User: An exposed phenylalanine sits on a helix of this target, a HEPN AbiU2-like domain-containing protein from Gammaproteobacteria. How does a 63-residue minibinder meet it?

The target is: MNHSVLGFTEEGLTRSLSYSGFVLLAFELVKSLIVEPIKLFYRDTTFHSGPFKSYEHDVRSRHKNEFEACLLYLRDFMNAIDSDDMASIQALRKHRNELAHNLPKHLHSLDIASHRELLERVDRALFKLSNYRTYMEIGNDPEFRGLGIDWGTVYGTEYMIFKEVIEKVRVIQEQEP

The starting binder is: MPNEEFVEEKREEYKEALEEAEASGDPELIEEAKRILGEQAPVMMPEKYEEYEKTGDIDVFFD

Predicted structure:
């Protein structure tokens, strides 16, 4: 493809592809903080015993899309996020879908800087989820319970990686050709 | 913290499951019902789980 015909430079193309790659990765980290922890919470529930409701009944029944069902579970059942948090995460998913499915159409027109506020809102939402998950993993461990830990300030590896990804995106957003 | 209405629903489900397992007379099913309760209670009922750890009394979940 002749990039000069589309009105962008090689540096501009690299910048757009790098941004898009970071957004795709950021969303996969979002999924890992939302879907996987819930599935693990229900993994040891015996679906064959009959007396316990399953992941299907408690989570998947909320929406036909698994990711959306997990968001509704976290908002309505677990109170781990609010509606603004949910909307921000949904907006990121939409942006990722547009990048993943329509990238050639957007390479010339991609306004990288305009998405800074979205990523900041998502960052705040994921911080809450990471606090919640960290508490679920170690908060009931007797070794940690007596230490007076403020669980609203503790987060796990997935959020640490997300922070690094967002910092790379911010660097790209601030660059000028 | 889980929604109180949904916690009440889960608490009744755990109670019914344990009662059905005990009525069955199957010790493996009883142990499974107790294990699942013990694994989910730290998330669903953290305050009651703390009391359970101190007392060993599973009935604290159902009071």

Reply: That phenylalanine, F41, lies against Q40, V43 and M44 of the binder's second helix. The binder's N-terminus and first helix reach target F77, D58 and F52. All structures and outcomes here are computed, not measured. Each variant changes the best binder so far, the incumbent, and is compared with it.

User: Does M44N make the association less stable?

Reply: Yes, it is predicted to be far less stable, with no reliable pose. Binder M44 lies against target F41, F77 and M78, and the shorter, polar asparagine probably cannot fill that greasy space.

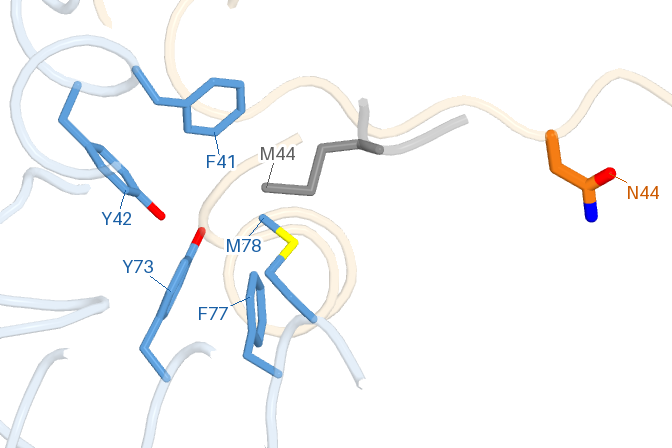
M44N on the earlier pose near target F41, F77 and M78, with the old side chain gray, the new orange and target residues blue. The close-ups each come from a single predicted structure, whose polar contacts are dashed; only those that persist from model to model count as bonds in the text.

User: Is Q40N likely to improve, impair or maintain binding?

Reply: It likely impairs it severely, leaving the pose uncertain. Binder Q40 rests on target F41 and hydrogen-bonds to T45. Asparagine keeps the amide but is a carbon shorter, so reach may matter.

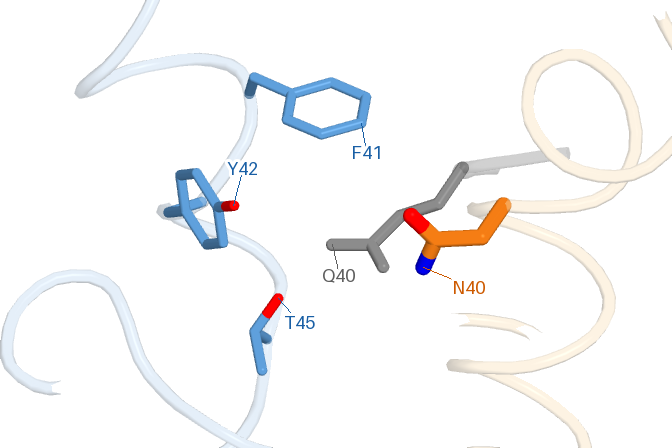
Q40N on the earlier pose, near target F41 and T45.

User: Is V43A+E50P bad news for binding?

Reply: Very bad news, by prediction, and no clear pose emerges. Binder V43 nestles against target F41, M78 and M136, while binder E50 touches target R145. Alanine offers less hydrophobic surface and proline may distort the third helix, so either could be responsible.

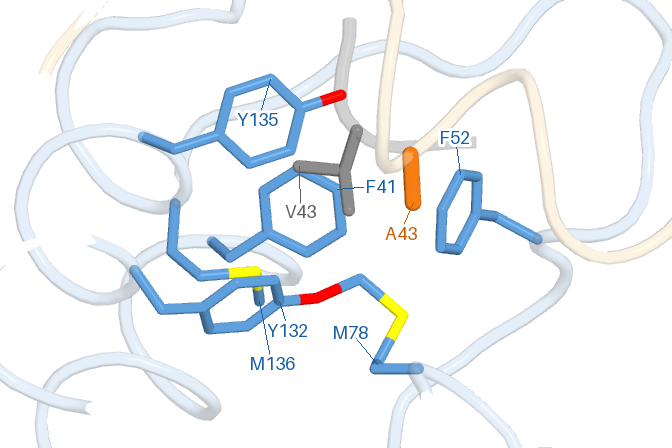
V43A near target F41, M78 and M136.

User: Does P42R+M44H destabilize the complex?

Reply: No, the modelled complex becomes more stable, and this variant is the new incumbent. Binder P42 meets only target N140, whereas R42 lies along G139 and N140 and hydrogen-bonds to the backbone of Y135 and M136. Binder H44 gives up target F77, keeps F41 and M78, and adds a hydrogen bond to Y73. Its ring may offer bulk that asparagine lacks, though neither change can be credited alone.

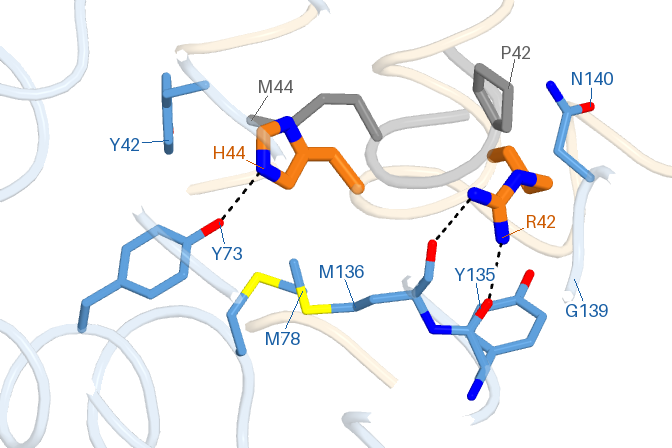
P42R+M44H among target Y73, M78, Y135, M136 and N140.

User: What is the estimate for Y49F?

Reply: It likely maintains binding, and the incumbent stays. Y49, on the binder's third helix, only grazes target N140 and R145, and phenylalanine still grazes R145. The hydroxyl appears to contribute little.

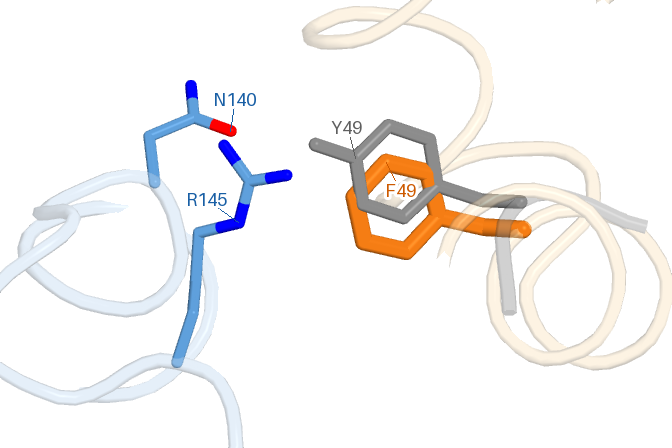
Y49F near target N140 and R145.

User: Is Q40R+R42P bad news?

Reply: Yes, predicted binding falls sharply, without a dependable pose. The variant replaces binder Q40, which hydrogen-bonds to target T45, and R42, which bonds to the Y135 and M136 backbone. Proline has no side-chain donors to supply those bonds, but this pair cannot separate the two effects.

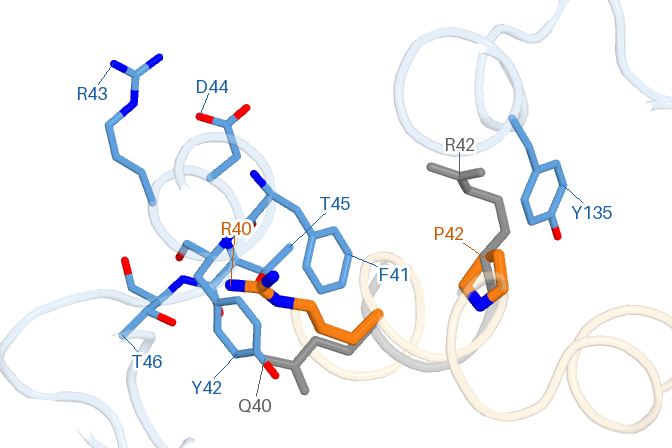
Q40R+R42P on the earlier pose, near target F41, T45 and Y135.

User: Does A17I+A33V loosen the association?

Reply: Yes, it is predicted to be less stable. On the binder's first helix, A17 touches target P51 and F52, but I17 keeps only F52. On the second, A33 skims F52, while V33 meets F47 instead. Branched side chains may fit this loop less snugly.

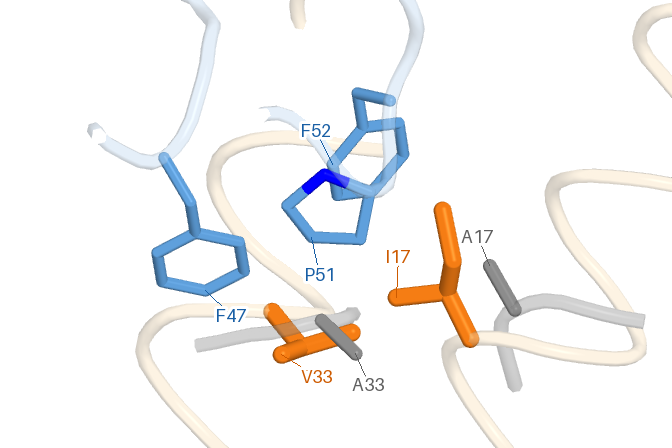
A17I+A33V near target F47, P51 and F52.

User: How should N3H+R42A affect binding?

Reply: It likely impairs it greatly, and the pose is unresolved. N3, in the binder's N-terminal loop, lies on target F77 and shares a backbone hydrogen bond with it. Histidine could keep that bond in principle, whereas alanine cannot replace binder R42's side-chain bonds, so I suspect R42A without proof.

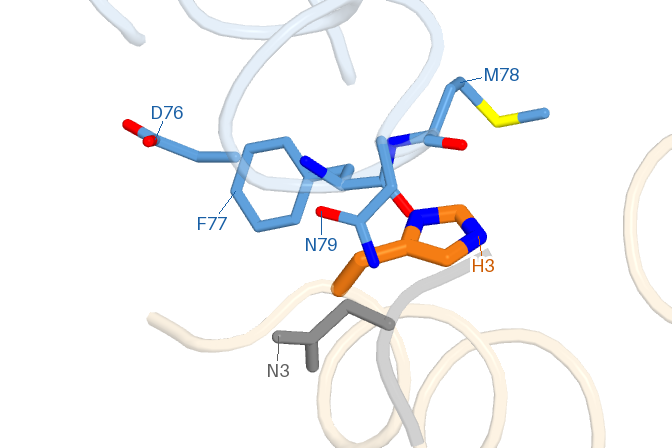
N3H on the earlier pose, near target F77 and N79.

User: Is R42V+V43Q bad news?

Reply: Yes, the prediction is much worse. Binder V42 touches only target N140, losing arginine's hydrogen bonds. Binder Q43 keeps valine's contact with target F41, adds M136 and hydrogen-bonds to Y132. That apparently fails to compensate, and burying an amide among hydrophobic residues may carry its own cost.

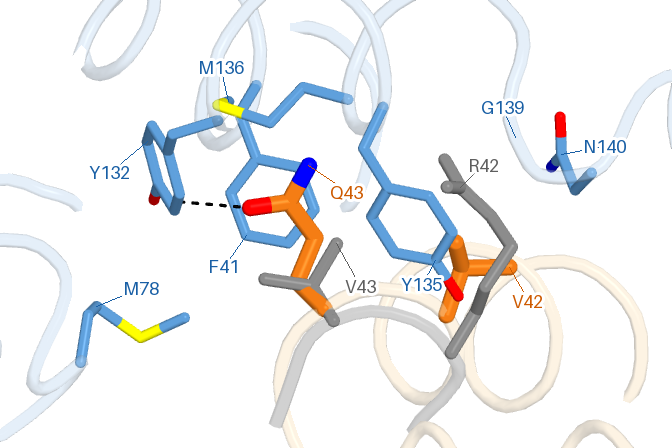
R42V+V43Q among target F41, Y132, M136 and N140.

User: Does E13M+E32K make the complex less stable?

Reply: Yes, far less stable in the model, which finds no convincing pose. E13, on the binder's first helix, lies against target K53 and bonds to its backbone, while binder E32 rests on target F47. Removing both acids could weaken attraction to K53 or upset the binder's own helices.

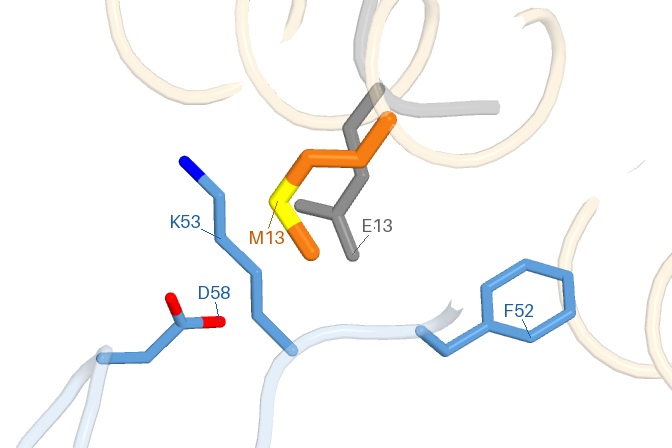
E13M on the earlier pose, near target K53 and D58.

User: Would E39I+R42P improve, impair or maintain binding?

Reply: It likely impairs it badly, with no trustworthy pose. Binder E39 only brushes target F41, D44, T45 and N140, so it has little to lose directly. Removing binder R42's hydrogen bonds is again the more plausible cause.

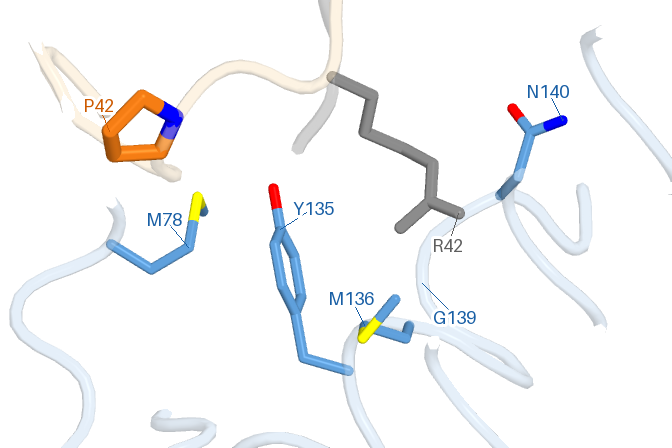
R42P on the earlier pose, near target Y135, M136 and N140.

User: Is A17P+A33S bad news?

Reply: Yes, a large loss is predicted, and the pose is undefined. Both binder alanines face target F52. Proline may kink the first helix, and serine brings a hydroxyl to a nonpolar patch.

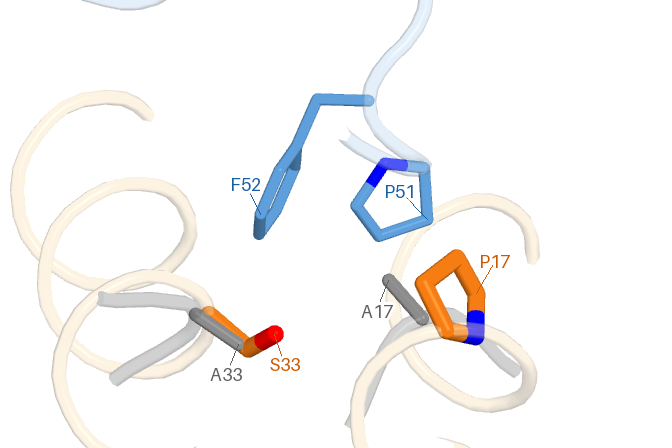
A17P+A33S on the earlier pose, near target P51 and F52.

User: Does E39D+R42E destabilize the association?

Reply: Yes, predicted stability drops steeply, and no pose is credible. Binder D39 retains a negative charge near target D44. Binder E42 would offer a carboxylate to backbone carbonyls at target Y135 and M136, which need donors, a likely mismatch.

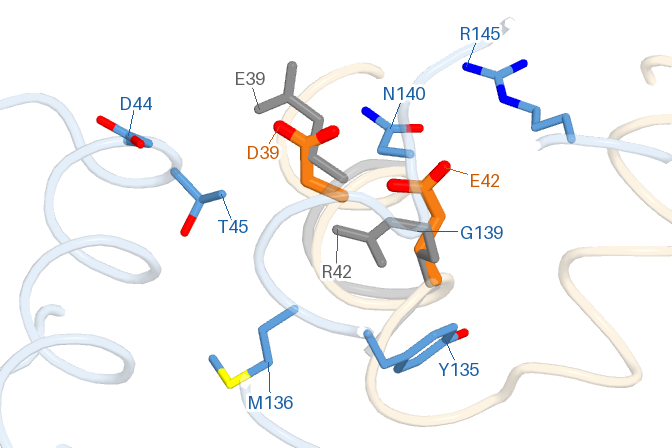
E39D+R42E on the earlier pose, near target D44, Y135 and M136.

User: What do you estimate for E13D?

Reply: It likely improves binding, and joins the incumbent. Binder D13 still touches target K53 and remains near the like-charged D58, but loses glutamate's bond to the K53 backbone. Elsewhere, binder A33 settles onto target F52 and binder E39 onto target N140. The shorter side chain may permit closer seating, though its own contacts do not explain the gain.

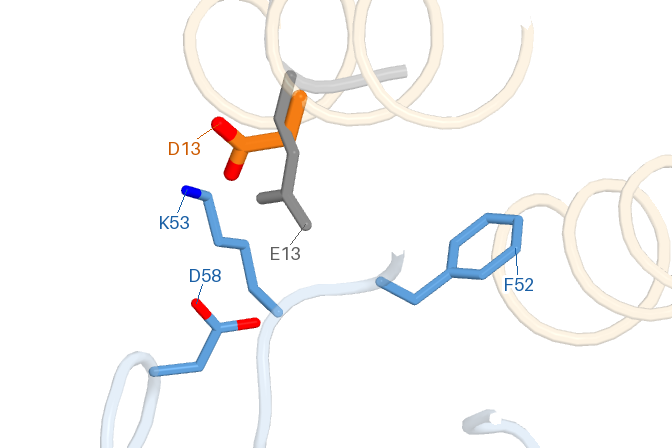
E13D near target F52, K53 and D58.

User: Is E32D+E53Q bad news?

Reply: Yes, predicted binding is weaker. Binder E32 rests on target F47, and E53, on the binder's third helix, forms a salt bridge with target R145. Neither replacement holds a lasting contact, presumably because aspartate is too short and glutamine is uncharged.

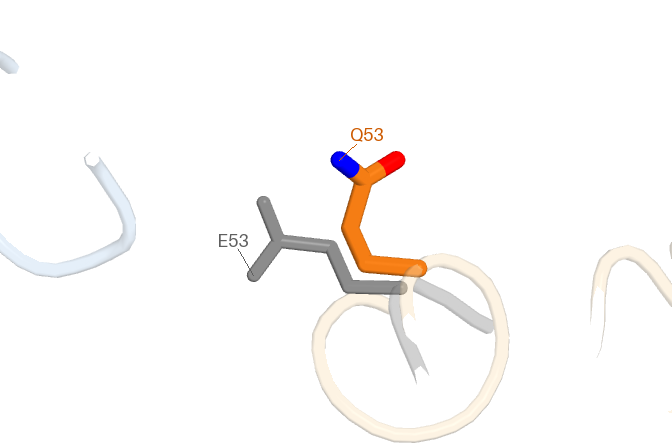
E53Q, with the earlier binder overlaid on the new pose and no target residue close enough to draw.

User: Does K10R make the association less stable?

Reply: Yes, much less stable by prediction. K10, on the binder's first helix, forms a salt bridge with target D58. Arginine keeps it and also touches target K53, while binder F6 loses target M78 and gains D76. The bulkier group may shift the helix, but these contacts hardly explain so large a loss.

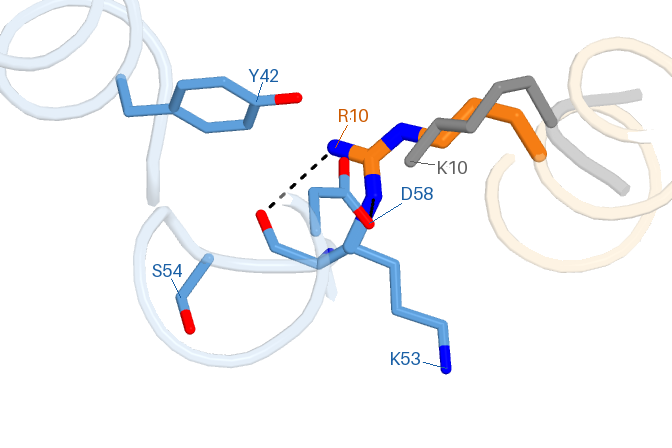
K10R near target K53 and D58.

User: How is E39R+Q40R likely to affect binding?

Reply: It likely improves it, and becomes the incumbent. Binder E39 touches only target N140, while R39 adds contact with F41, a hydrogen bond to its backbone and a salt bridge with D44. Binder R40 trades glutamine's bonds to target T45 for another D44 salt bridge and a bond to the K53 backbone, lying against F41 and Y42.

Arginine seems suited to covering the aromatic ring while reaching the acid beside it. This also suggests that the earlier Q40R+R42P suffers from losing R42, or from retaining the acidic E39.

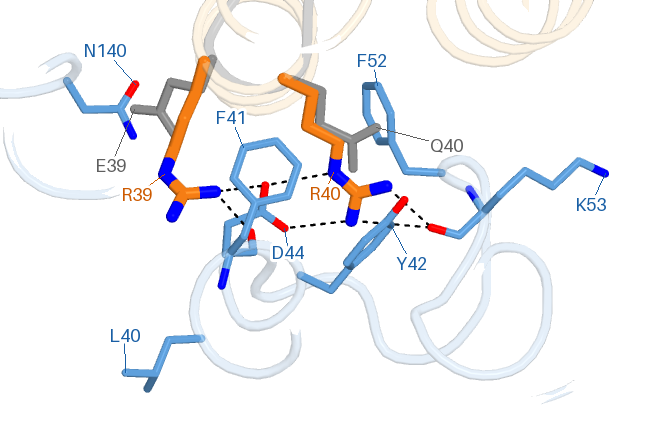
E39R+Q40R among target F41, Y42, D44 and K53.

User: Is R39H bad news?

Reply: Yes, binding is predicted to weaken. Binder H39 touches target T45 and hydrogen-bonds to N140, but lacks arginine's contacts with F41 and D44. Binder R40 also loses its D44 salt bridge and turns to T45. Histidine, shorter and mostly neutral, apparently cannot sustain the paired arrangement.

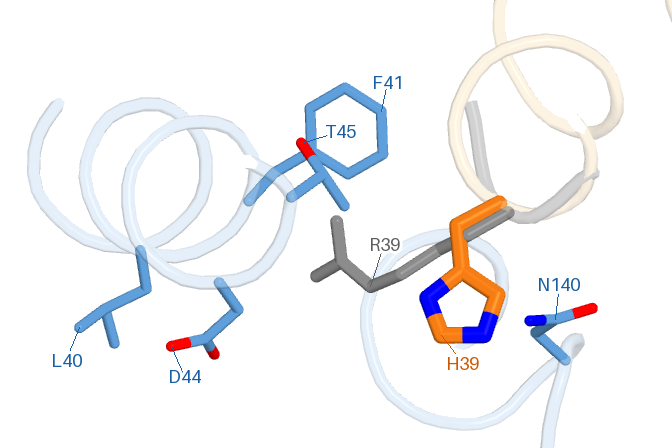
R39H near target F41, D44, T45 and N140.

User: Which design comes out best overall?

Reply: The one carrying E13D+E39R+Q40R+P42R+M44H. Its modelled interface is confident, and it is predicted to bind far better than the start.

Its sequence is: MPNEEFVEEKREDYKEALEEAEASGDPELIEEAKRILGRRARVHMPEKYEEYEKTGDIDVFFD

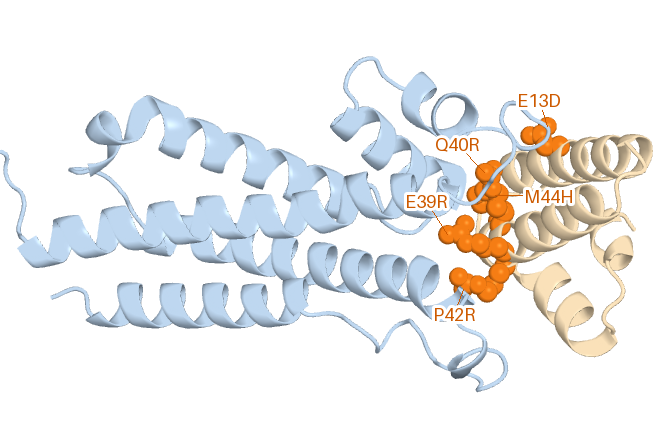
The whole final complex, with the target pale blue, the binder pale orange and side chains that differ from the start as orange spheres.

User: What does this target want from a binder?

Reply: The predictions favor a second helix that surrounds target F41. Arginines at binder positions 39 and 40 cover the ring and pair with target D44, and another at 42 donates hydrogen bonds to the backbone around target Y135 and M136. Beside them, the preference is for compact, hydrophobic valine at 43 and a sizeable side chain at 44, such as histidine reaching target Y73.

Around that core, they favor lysine at binder position 10 for target D58, aspartate at 13 beside target K53, and alanines at 17 and 33 against target F52. Glutamates at binder positions 32 and 53 seem worth keeping, while 49 accepts tyrosine or phenylalanine.

They disfavor asparagine at 40 or 44, histidine in place of R39, and arginine at 10. Every variant that replaces R42 or introduces a helical proline also fares far worse, although each carries a second change that may share the blame.